Designing a nanobody against a dioxygenase LigA domain protein

The target is an extradiol ring-cleavage dioxygenase LigAB LigA subunit domain-containing protein from Ktedonobacteria.

Target sequence: MSWKMINRILGLASVNQNFRQQLQRDPRATLEAYGFELTSEELEAICSYASLPFLQFCRRLMEDFGQDETIQ

Starting nanobody, numbered sequentially along the chain: QVKLEESGGGLVQAGGSLRLSCAASGRTFDILSYGWFRQTPGKERELVAAIFLILGLTHYADSVKGRFTISRDNAKSTVYLQMNSLKPEDTAVYYCAAVLSSNFDMYWGPGTQVTVSS

The predicted pose of the binder on its target:
Amino acid sequence: MSWKMINRILGLASVNQNFRQQLQRDPRATLEAYGFELTSEELEAICSYASLPFLQFCRRLMEDFGQDETIQ
Amino acid sequence: QVKLEESGGGLVQAGGSLRLSCAASGRTFDILSYGWFRQTPGKERELVAAIFLILGLTHYADSVKGRFTISRDNAKSTVYLQMNSLKPEDTAVYYCAAVLSSNFDMYWGPGTQVTVSS
Repeated sequence: MSWKMINRILGLASVNQNFRQQLQRDPRATLEAYGFELTSEELEAICSYASLPFLQFCRRLMEDFGQDETIQ
Repeated sequence: QVKLEESGGGLVQAGGSLRLSCAASGRTFDILSYGWFRQTPGKERELVAAIFLILGLTHYADSVKGRFTISRDNAKSTVYLQMNSLKPEDTAVYYCAAVLSSNFDMYWGPGTQVTVSS
């Protein structure tokens, strides 16, 4: 997952309460509706911790994807 | 537009410390996050540390946890990387990056060399 994609997910969830609530309720449908192009593995990981308290969700996303940056 | 400029790099002995600074100018109130990345010749840039300003979330690569600390100065639009217990493996060009909340554009500084001698 790219650094830009990580920032889009976390940034949008930080400032947009509708996106944040929808993401926690139905992460797969929400990510698809907002046009995030994620692999099946990325979607399943996000879905697996979407029910955590929001800050814990953000930490898990960074733990899973923050090491694996595709930069040029 | 945001402009980033790193400083504080240089030569240091193993076990030593350096503090990198990244000064941001321009539309700095739009910055969502800062990242410190590093790159060695022939390799991809890797994330070292990040700070998400609204969330107050910090993140570190496993190779630097416990040794490096990212922080910011709210008054100066400046982010820091405190690097302690430096190892030869930390030798790289260190880049500051910022992502803007308005369009998630990514801006890079020109980089600063850090060289850790054994």

All structures and outcomes here are computed predictions, untested by experiment.

Problem 1. What happens with Leu55Gln, in the binder's CDR2 loop?

Solution. The predicted effect is strongly negative, and the starting design remains the parent. Binder Leu55 rests against target Ser14 and Phe54, whereas the glutamine variant cannot be placed on the target with confidence. A polar amide is probably a poor substitute for hydrocarbon beside the Phe54 ring.

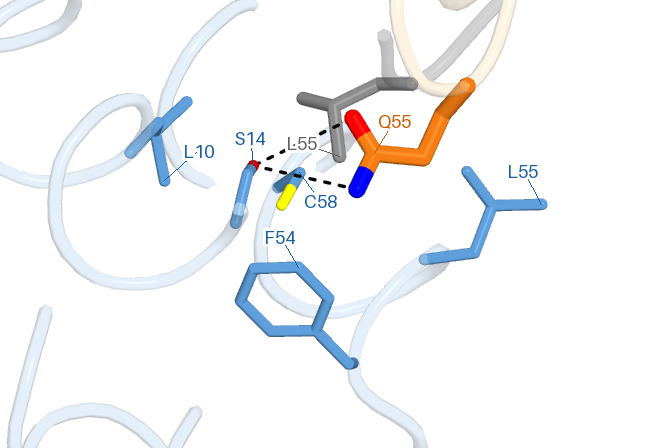
Binder Leu55Gln, with the old side chain in gray, the new one in orange, and target Leu10, Ser14, Phe54, Leu55 and Cys58 in blue. Here and below, any dashes link polar atoms that lie close in one sampled model; only those that persist from model to model count as bonds in the text.

Problem 2. How does Leu55Ile fare at the same position?

Solution. It is expected to help, and this variant becomes the parent. Isoleucine keeps the contact with target Phe54 and exchanges Ser14 for Cys58, while binder His59 gains a contact with target Gly66. The side chain stays hydrophobic, so its different branching may simply fit this helix better.

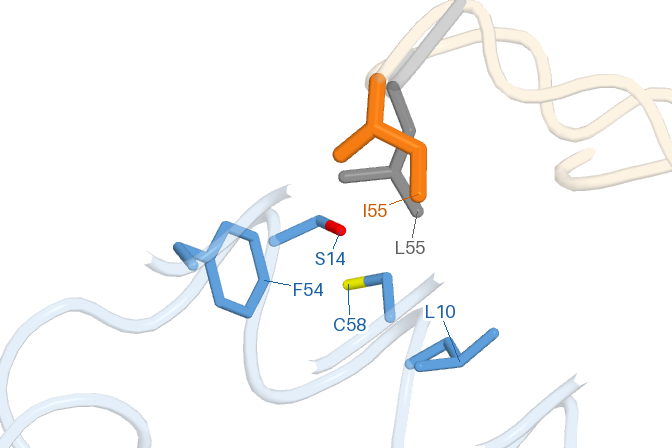
Binder Leu55Ile beside target Leu10, Ser14, Phe54 and Cys58.

Problem 3. What does Ile55Gly do to the new parent?

Solution. It is expected to hurt badly, so Ile55 stays. Glycine removes the side chain that meets target Phe54 and Cys58, and no reliable binding arrangement emerges. Together with the glutamine result, this suggests that the patch needs nonpolar cover, though added loop flexibility could also matter.

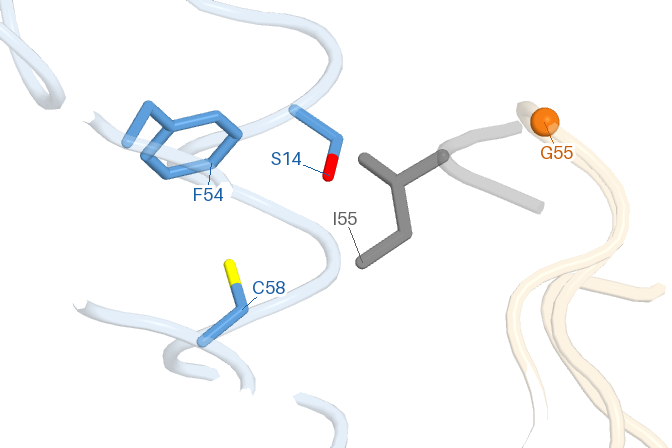
Binder Ile55Gly, laid onto the parent's pose, with target Ser14, Phe54 and Cys58.

Problem 4. What follows from Ser33Ile/Ile54Tyr/Met106Ser, a mutation in each of the binder's CDR loops?

Solution. The predicted effect is sharply negative, and none is kept. In the parent, Ser33 hydrogen-bonds to target Asn7, Ile54 touches target Ser14, and Met106 lies against target Trp3 and Gln72. The variant's placement is uncertain. Losing the hydroxyl at 33, adding bulk at 54 or shortening 106 could each be responsible, and this step cannot separate them.

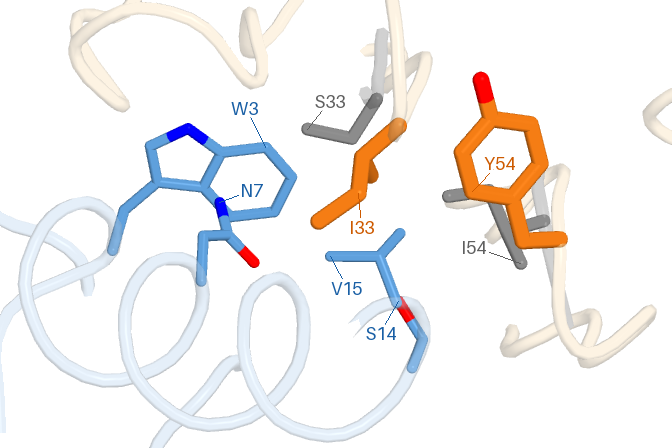
Binder Ser33Ile and Ile54Tyr with target Trp3, Asn7, Ser14 and Val15.

Problem 5. How does the design respond to Phe52Asn in CDR2?

Solution. This mutation is expected to hurt greatly, and the parent stands. Binder Phe52 spans target Trp3, Leu10 and Met62, a hydrophobic cluster drawn from distant parts of the sequence. With asparagine, the complex is no longer confidently modelled. A small polar group presumably cannot fill the space of the ring or repay the cost of shedding its water.

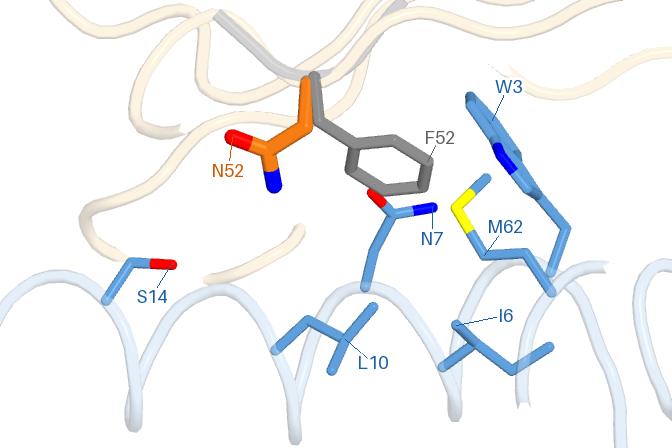
Binder Phe52Asn among target residues including Trp3, Leu10 and Met62.

Problem 6. What is the effect of Ala50Ile, also in CDR2?

Solution. The prediction is strongly negative, so Ala50 is retained. Both side chains touch target Trp3, but with isoleucine present, binder Phe52 loses its contact with that tryptophan and binder Val99 gains one. The larger residue seems to disturb the fit around Trp3. Extra hydrophobic bulk can be costly when it disrupts a neighbour.

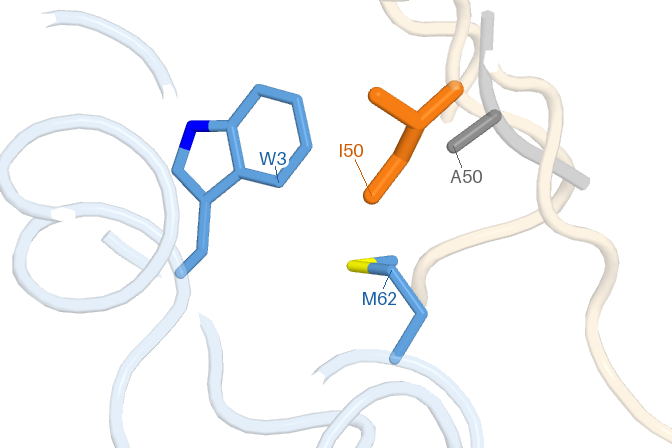
Binder Ala50Ile next to target Trp3 and Met62.

Problem 7. In CDR1, what comes of Leu32Val?

Solution. The predicted effect is about neutral, and the parent keeps Leu32. Leucine and valine both sit against target Gly11. Glycine leaves the helix surface exposed, and either aliphatic side chain appears to cover it about equally well.

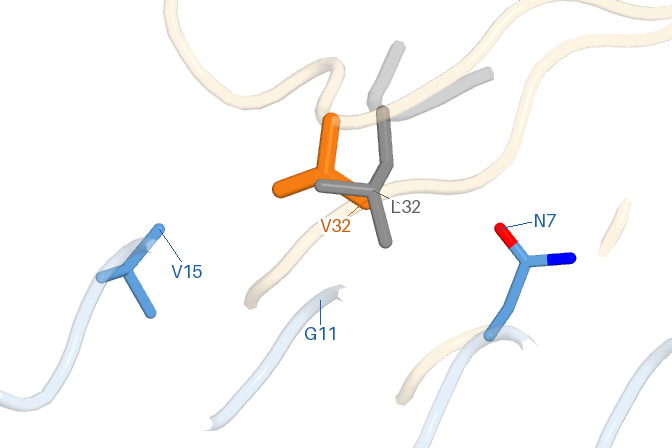
Binder Leu32Val with target Asn7, Gly11 and Val15.

Problem 8. How does Val99Tyr, in CDR3, compare with the parent?

Solution. It is expected to hurt and is set aside. Valine touches target Asn7, and tyrosine reaches Arg8 as well. However, binder Phe104 loses its contacts with both of these residues, and binder His59 loses target Gly66. The new ring apparently competes for a surface that Phe104 already serves.

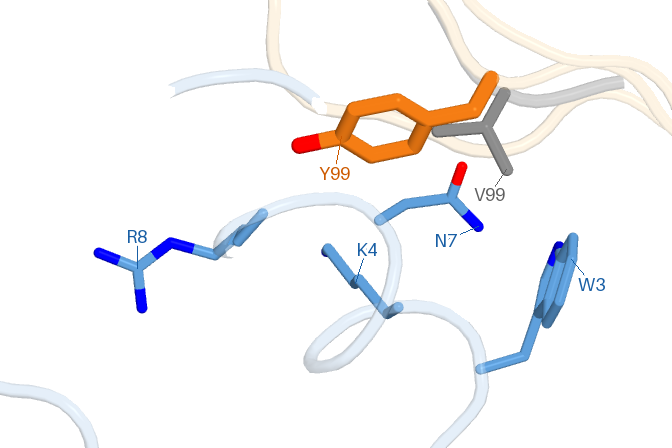
Binder Val99Tyr near target Trp3, Lys4, Asn7 and Arg8.

Problem 9. What does Phe104Tyr do, further along CDR3?

Solution. Little change is predicted, and the parent stays as it is. Either ring lies against target Lys4, Asn7 and Arg8. Although lysine and arginine are charged, their long hydrocarbon stems can support an aromatic ring. The added hydroxyl seems tolerated here without offering a clear advantage.

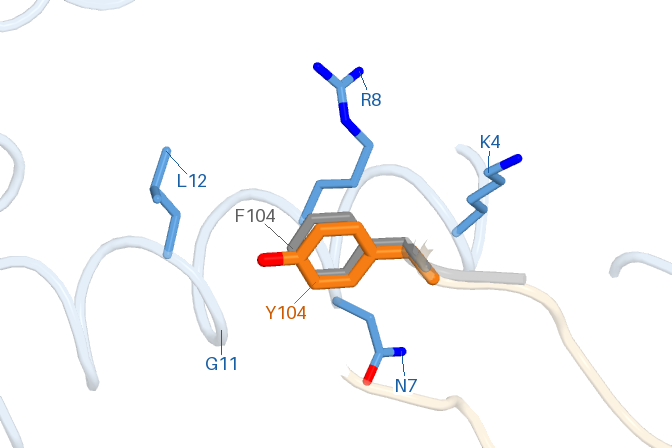
Binder Phe104Tyr with target Lys4, Asn7, Arg8, Gly11 and Leu12.

Problem 10. And what about Phe104Leu?

Solution. A large negative effect is predicted, so Phe104 remains. Leucine still meets target Lys4 and Arg8 but no longer reaches Asn7. Hydrophobic character alone appears insufficient, and the broad, flat face shared by phenylalanine and tyrosine may be what suits this stretch of helix.

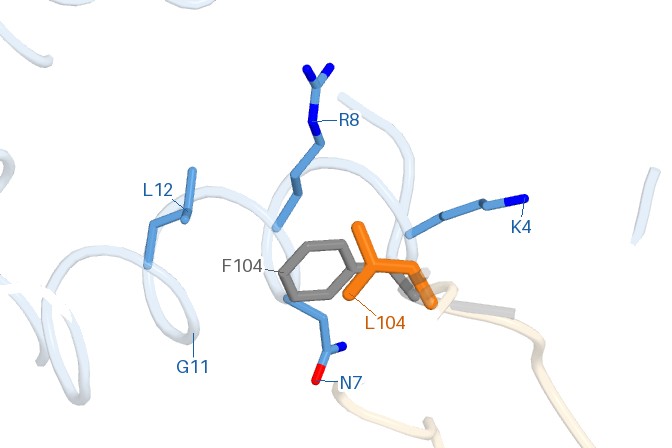
Binder Phe104Leu alongside target Lys4, Asn7, Arg8, Gly11 and Leu12.

Problem 11. What results from Ser33Ile/Phe52Tyr/Ile55Val, across CDR1 and CDR2?

Solution. The combination is expected to hurt severely and is dropped. No dependable pose is found for it. Isoleucine cannot reproduce the side-chain hydrogen bond to target Asn7, tyrosine brings a hydroxyl to the ring that contacts target Trp3, Leu10 and Met62, and valine has less reach toward target Phe54 and Cys58. Any of these might contribute. Ser33Ile also appears in step 4, but neither step isolates it.

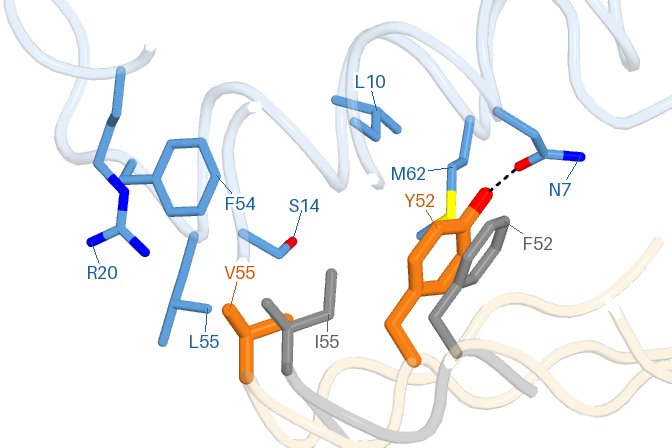
Binder Phe52Tyr and Ile55Val with target residues including Leu10, Phe54 and Met62.

Problem 12. How does Leu32Phe/Ser33Asp/Phe104Leu fare, across CDR1 and CDR3?

Solution. Its predicted effect is strongly negative, leaving the parent in place. The original residues contact target Gly11 from position 32, Asn7 from 33, and Lys4, Asn7 and Arg8 from 104. The variant's model is too uncertain to show what replaces these contacts. Phe104Leu is very damaging alone and could account for the result, so little can be concluded about the other two mutations.

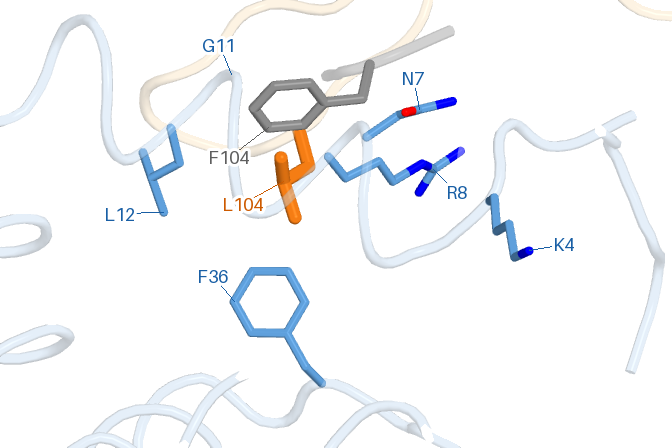
Binder Phe104Leu amid target residues including Lys4, Asn7, Arg8 and Phe36.

Problem 13. What happens with Phe104Gly in CDR3?

Solution. It is expected to hurt, and Phe104 is kept. The ring's packing against target Lys4, Asn7 and Arg8 dwindles to a faint brush with Lys4 and Arg8, which again argues for an aromatic residue. Yet glycine costs less than leucine does, a difference the contacts do not explain.

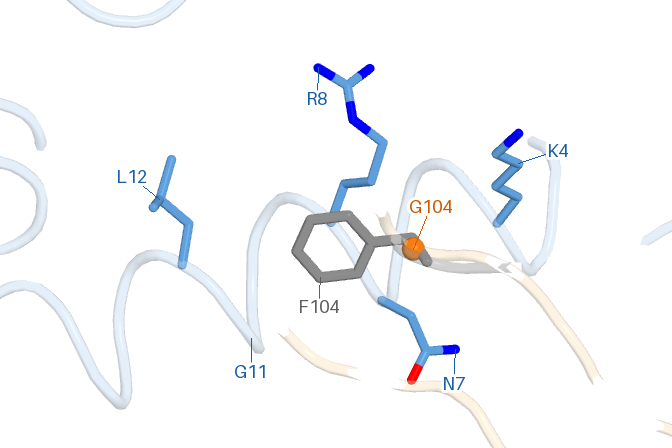
Binder Phe104Gly with target Lys4, Asn7, Arg8, Gly11 and Leu12.

Problem 14. What is the effect of Met106Val, near the end of CDR3?

Solution. The predicted effect is positive, and Val106 joins Ile55 in the parent. Valine preserves the contact with target Trp3 and touches Lys4 in place of Gln72, while binder His59 loses target Gly66. A compact, less flexible side chain against the helix may be worth more than a long one reaching the target's terminal residue.

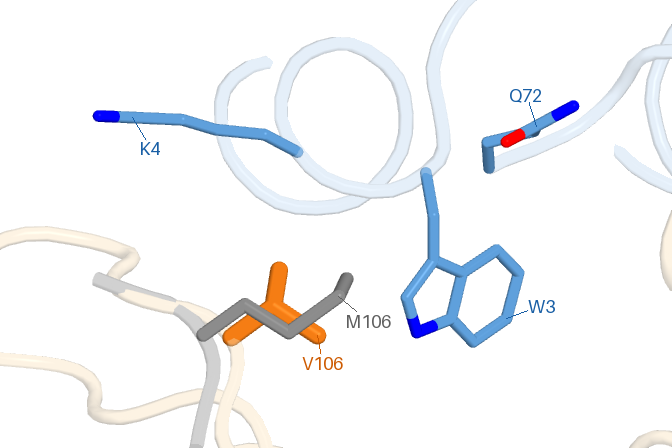
Binder Met106Val beside target Trp3, Lys4 and Gln72.

Problem 15. What comes of Ile55Leu/His59Phe/Phe104Ser, in CDR2 and CDR3?

Solution. These mutations are expected to hurt considerably, and none carries forward. In the parent, Ile55 meets target Phe54 and Cys58, His59 meets target Met62, and Phe104 covers target Lys4, Asn7, Arg8 and now Gly11. The variant has no trustworthy docking arrangement. Removing the ring at 104 and reversing step 2 are plausible causes, while the effect of His59Phe itself is unknown.

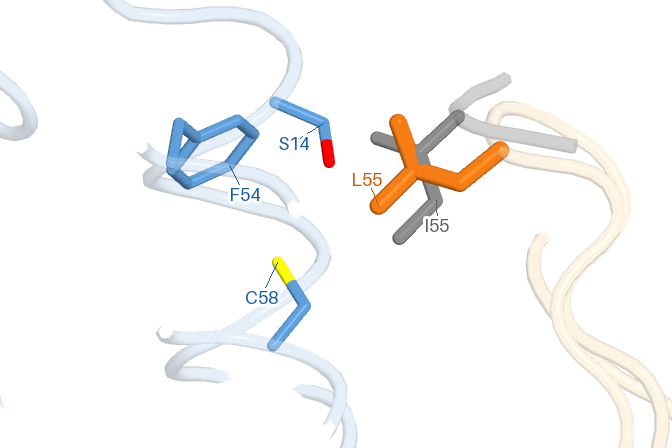
Binder Ile55Leu with target Ser14, Phe54 and Cys58.

Problem 16. How does the design respond to Leu32Phe/Ile55Met/Phe104Tyr, a mutation in each CDR loop?

Solution. The set is expected to help, and all three enter the parent. Where binder Leu32 only grazes target Gly11, Phe32 lies across Asn7, Leu10 and Gly11. Binder Met55 keeps target Phe54 and trades Cys58 for the target's own Leu55. Binder Tyr104 retains the ring's contacts and adds a hydrogen bond to the backbone of target Leu12. Meanwhile, binder Ile54 loses target Ser14, and binder Leu57 loses target Leu55.

Wider coverage of the helix and the new hydrogen bond plausibly outweigh those losses. Still, no single mutation can take the credit, and Phe104Tyr alone is neutral in the earlier parent of step 9.

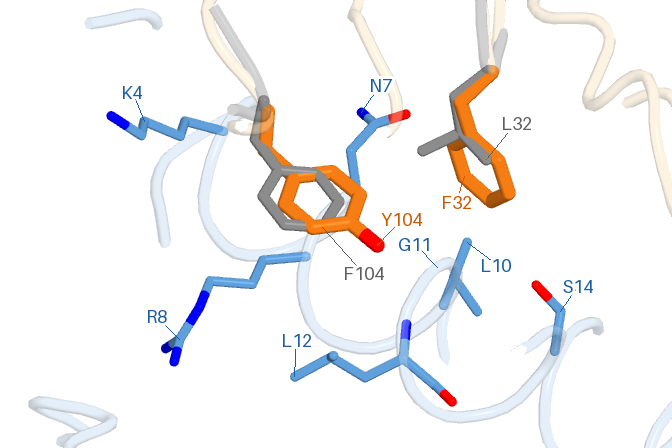
Binder Phe104Tyr and Leu32Phe with target residues including Asn7, Leu10, Gly11 and Leu12.

Problem 17. What follows from His59Thr/Asn103Asp/Tyr104Ile, in CDR2 and CDR3?

Solution. The predicted effect is heavily negative, and the parent is unchanged. Binder His59 contacts target Met62, Asn103 skims target Lys4, and Tyr104 supplies both ring packing and the bond to target Leu12. The variant cannot be positioned reliably. Losing the aromatic ring is a likely cause, given steps 10 and 13, though the other mutations may contribute. Any attraction between Asp103 and target Lys4 does not rescue the design.

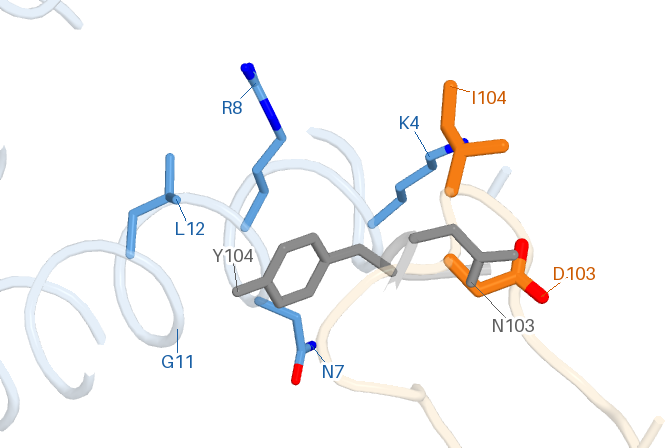
Binder Tyr104Ile and Asn103Asp, laid onto the parent's pose, with target Lys4, Asn7, Arg8, Gly11 and Leu12.

The best design overall comes from step 16 and differs from the start by Leu32Phe/Leu55Met/Phe104Tyr/Met106Val. Its interface is confidently modelled and is predicted to be far better than the starting one.

Final sequence: QVKLEESGGGLVQAGGSLRLSCAASGRTFDIFSYGWFRQTPGKERELVAAIFLIMGLTHYADSVKGRFTISRDNAKSTVYLQMNSLKPEDTAVYYCAAVLSSNYDVYWGPGTQVTVSS

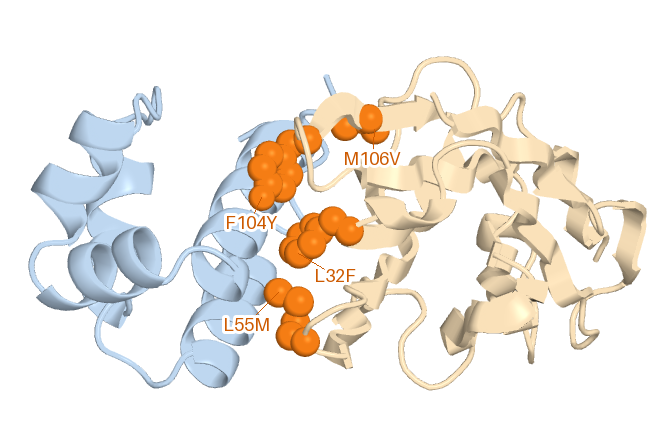
The whole final complex, with the target in pale blue, the binder in pale orange and the side chains that differ from the start as orange spheres.

The predictions favor a binder that covers the target helix from Trp3 to Leu12 with aromatic rings. Binder Phe52 bridges target Trp3, Leu10 and Met62. Phenylalanine or tyrosine at 104 lies along target Lys4, Asn7, Arg8 and Gly11, and tyrosine can also bond to the Leu12 backbone. Phe32 extends this cover, although its support comes only from a combination.

Around those rings, the models prefer compact binder residues: Ala50 and Val106 against target Trp3, which framework Phe37 and Leu47 also enclose, and Val99 against target Asn7. Binder Ser33 hydrogen-bonds to Asn7, and binder Asp105 forms a salt bridge with target Lys4, though neither is tested alone. On the helix from target Phe54 to Met62, binder position 55 does best with a substantial hydrophobic side chain, isoleucine or, in the final combination, methionine, while binder Leu57 and His59 cover target Cys58 and Met62.

The predictions disfavor a polar amide at binder position 52 or 55, glycine at 55, loss of the ring at 104, and added bulk at 50 or 99 that takes contacts away from a neighbouring aromatic residue.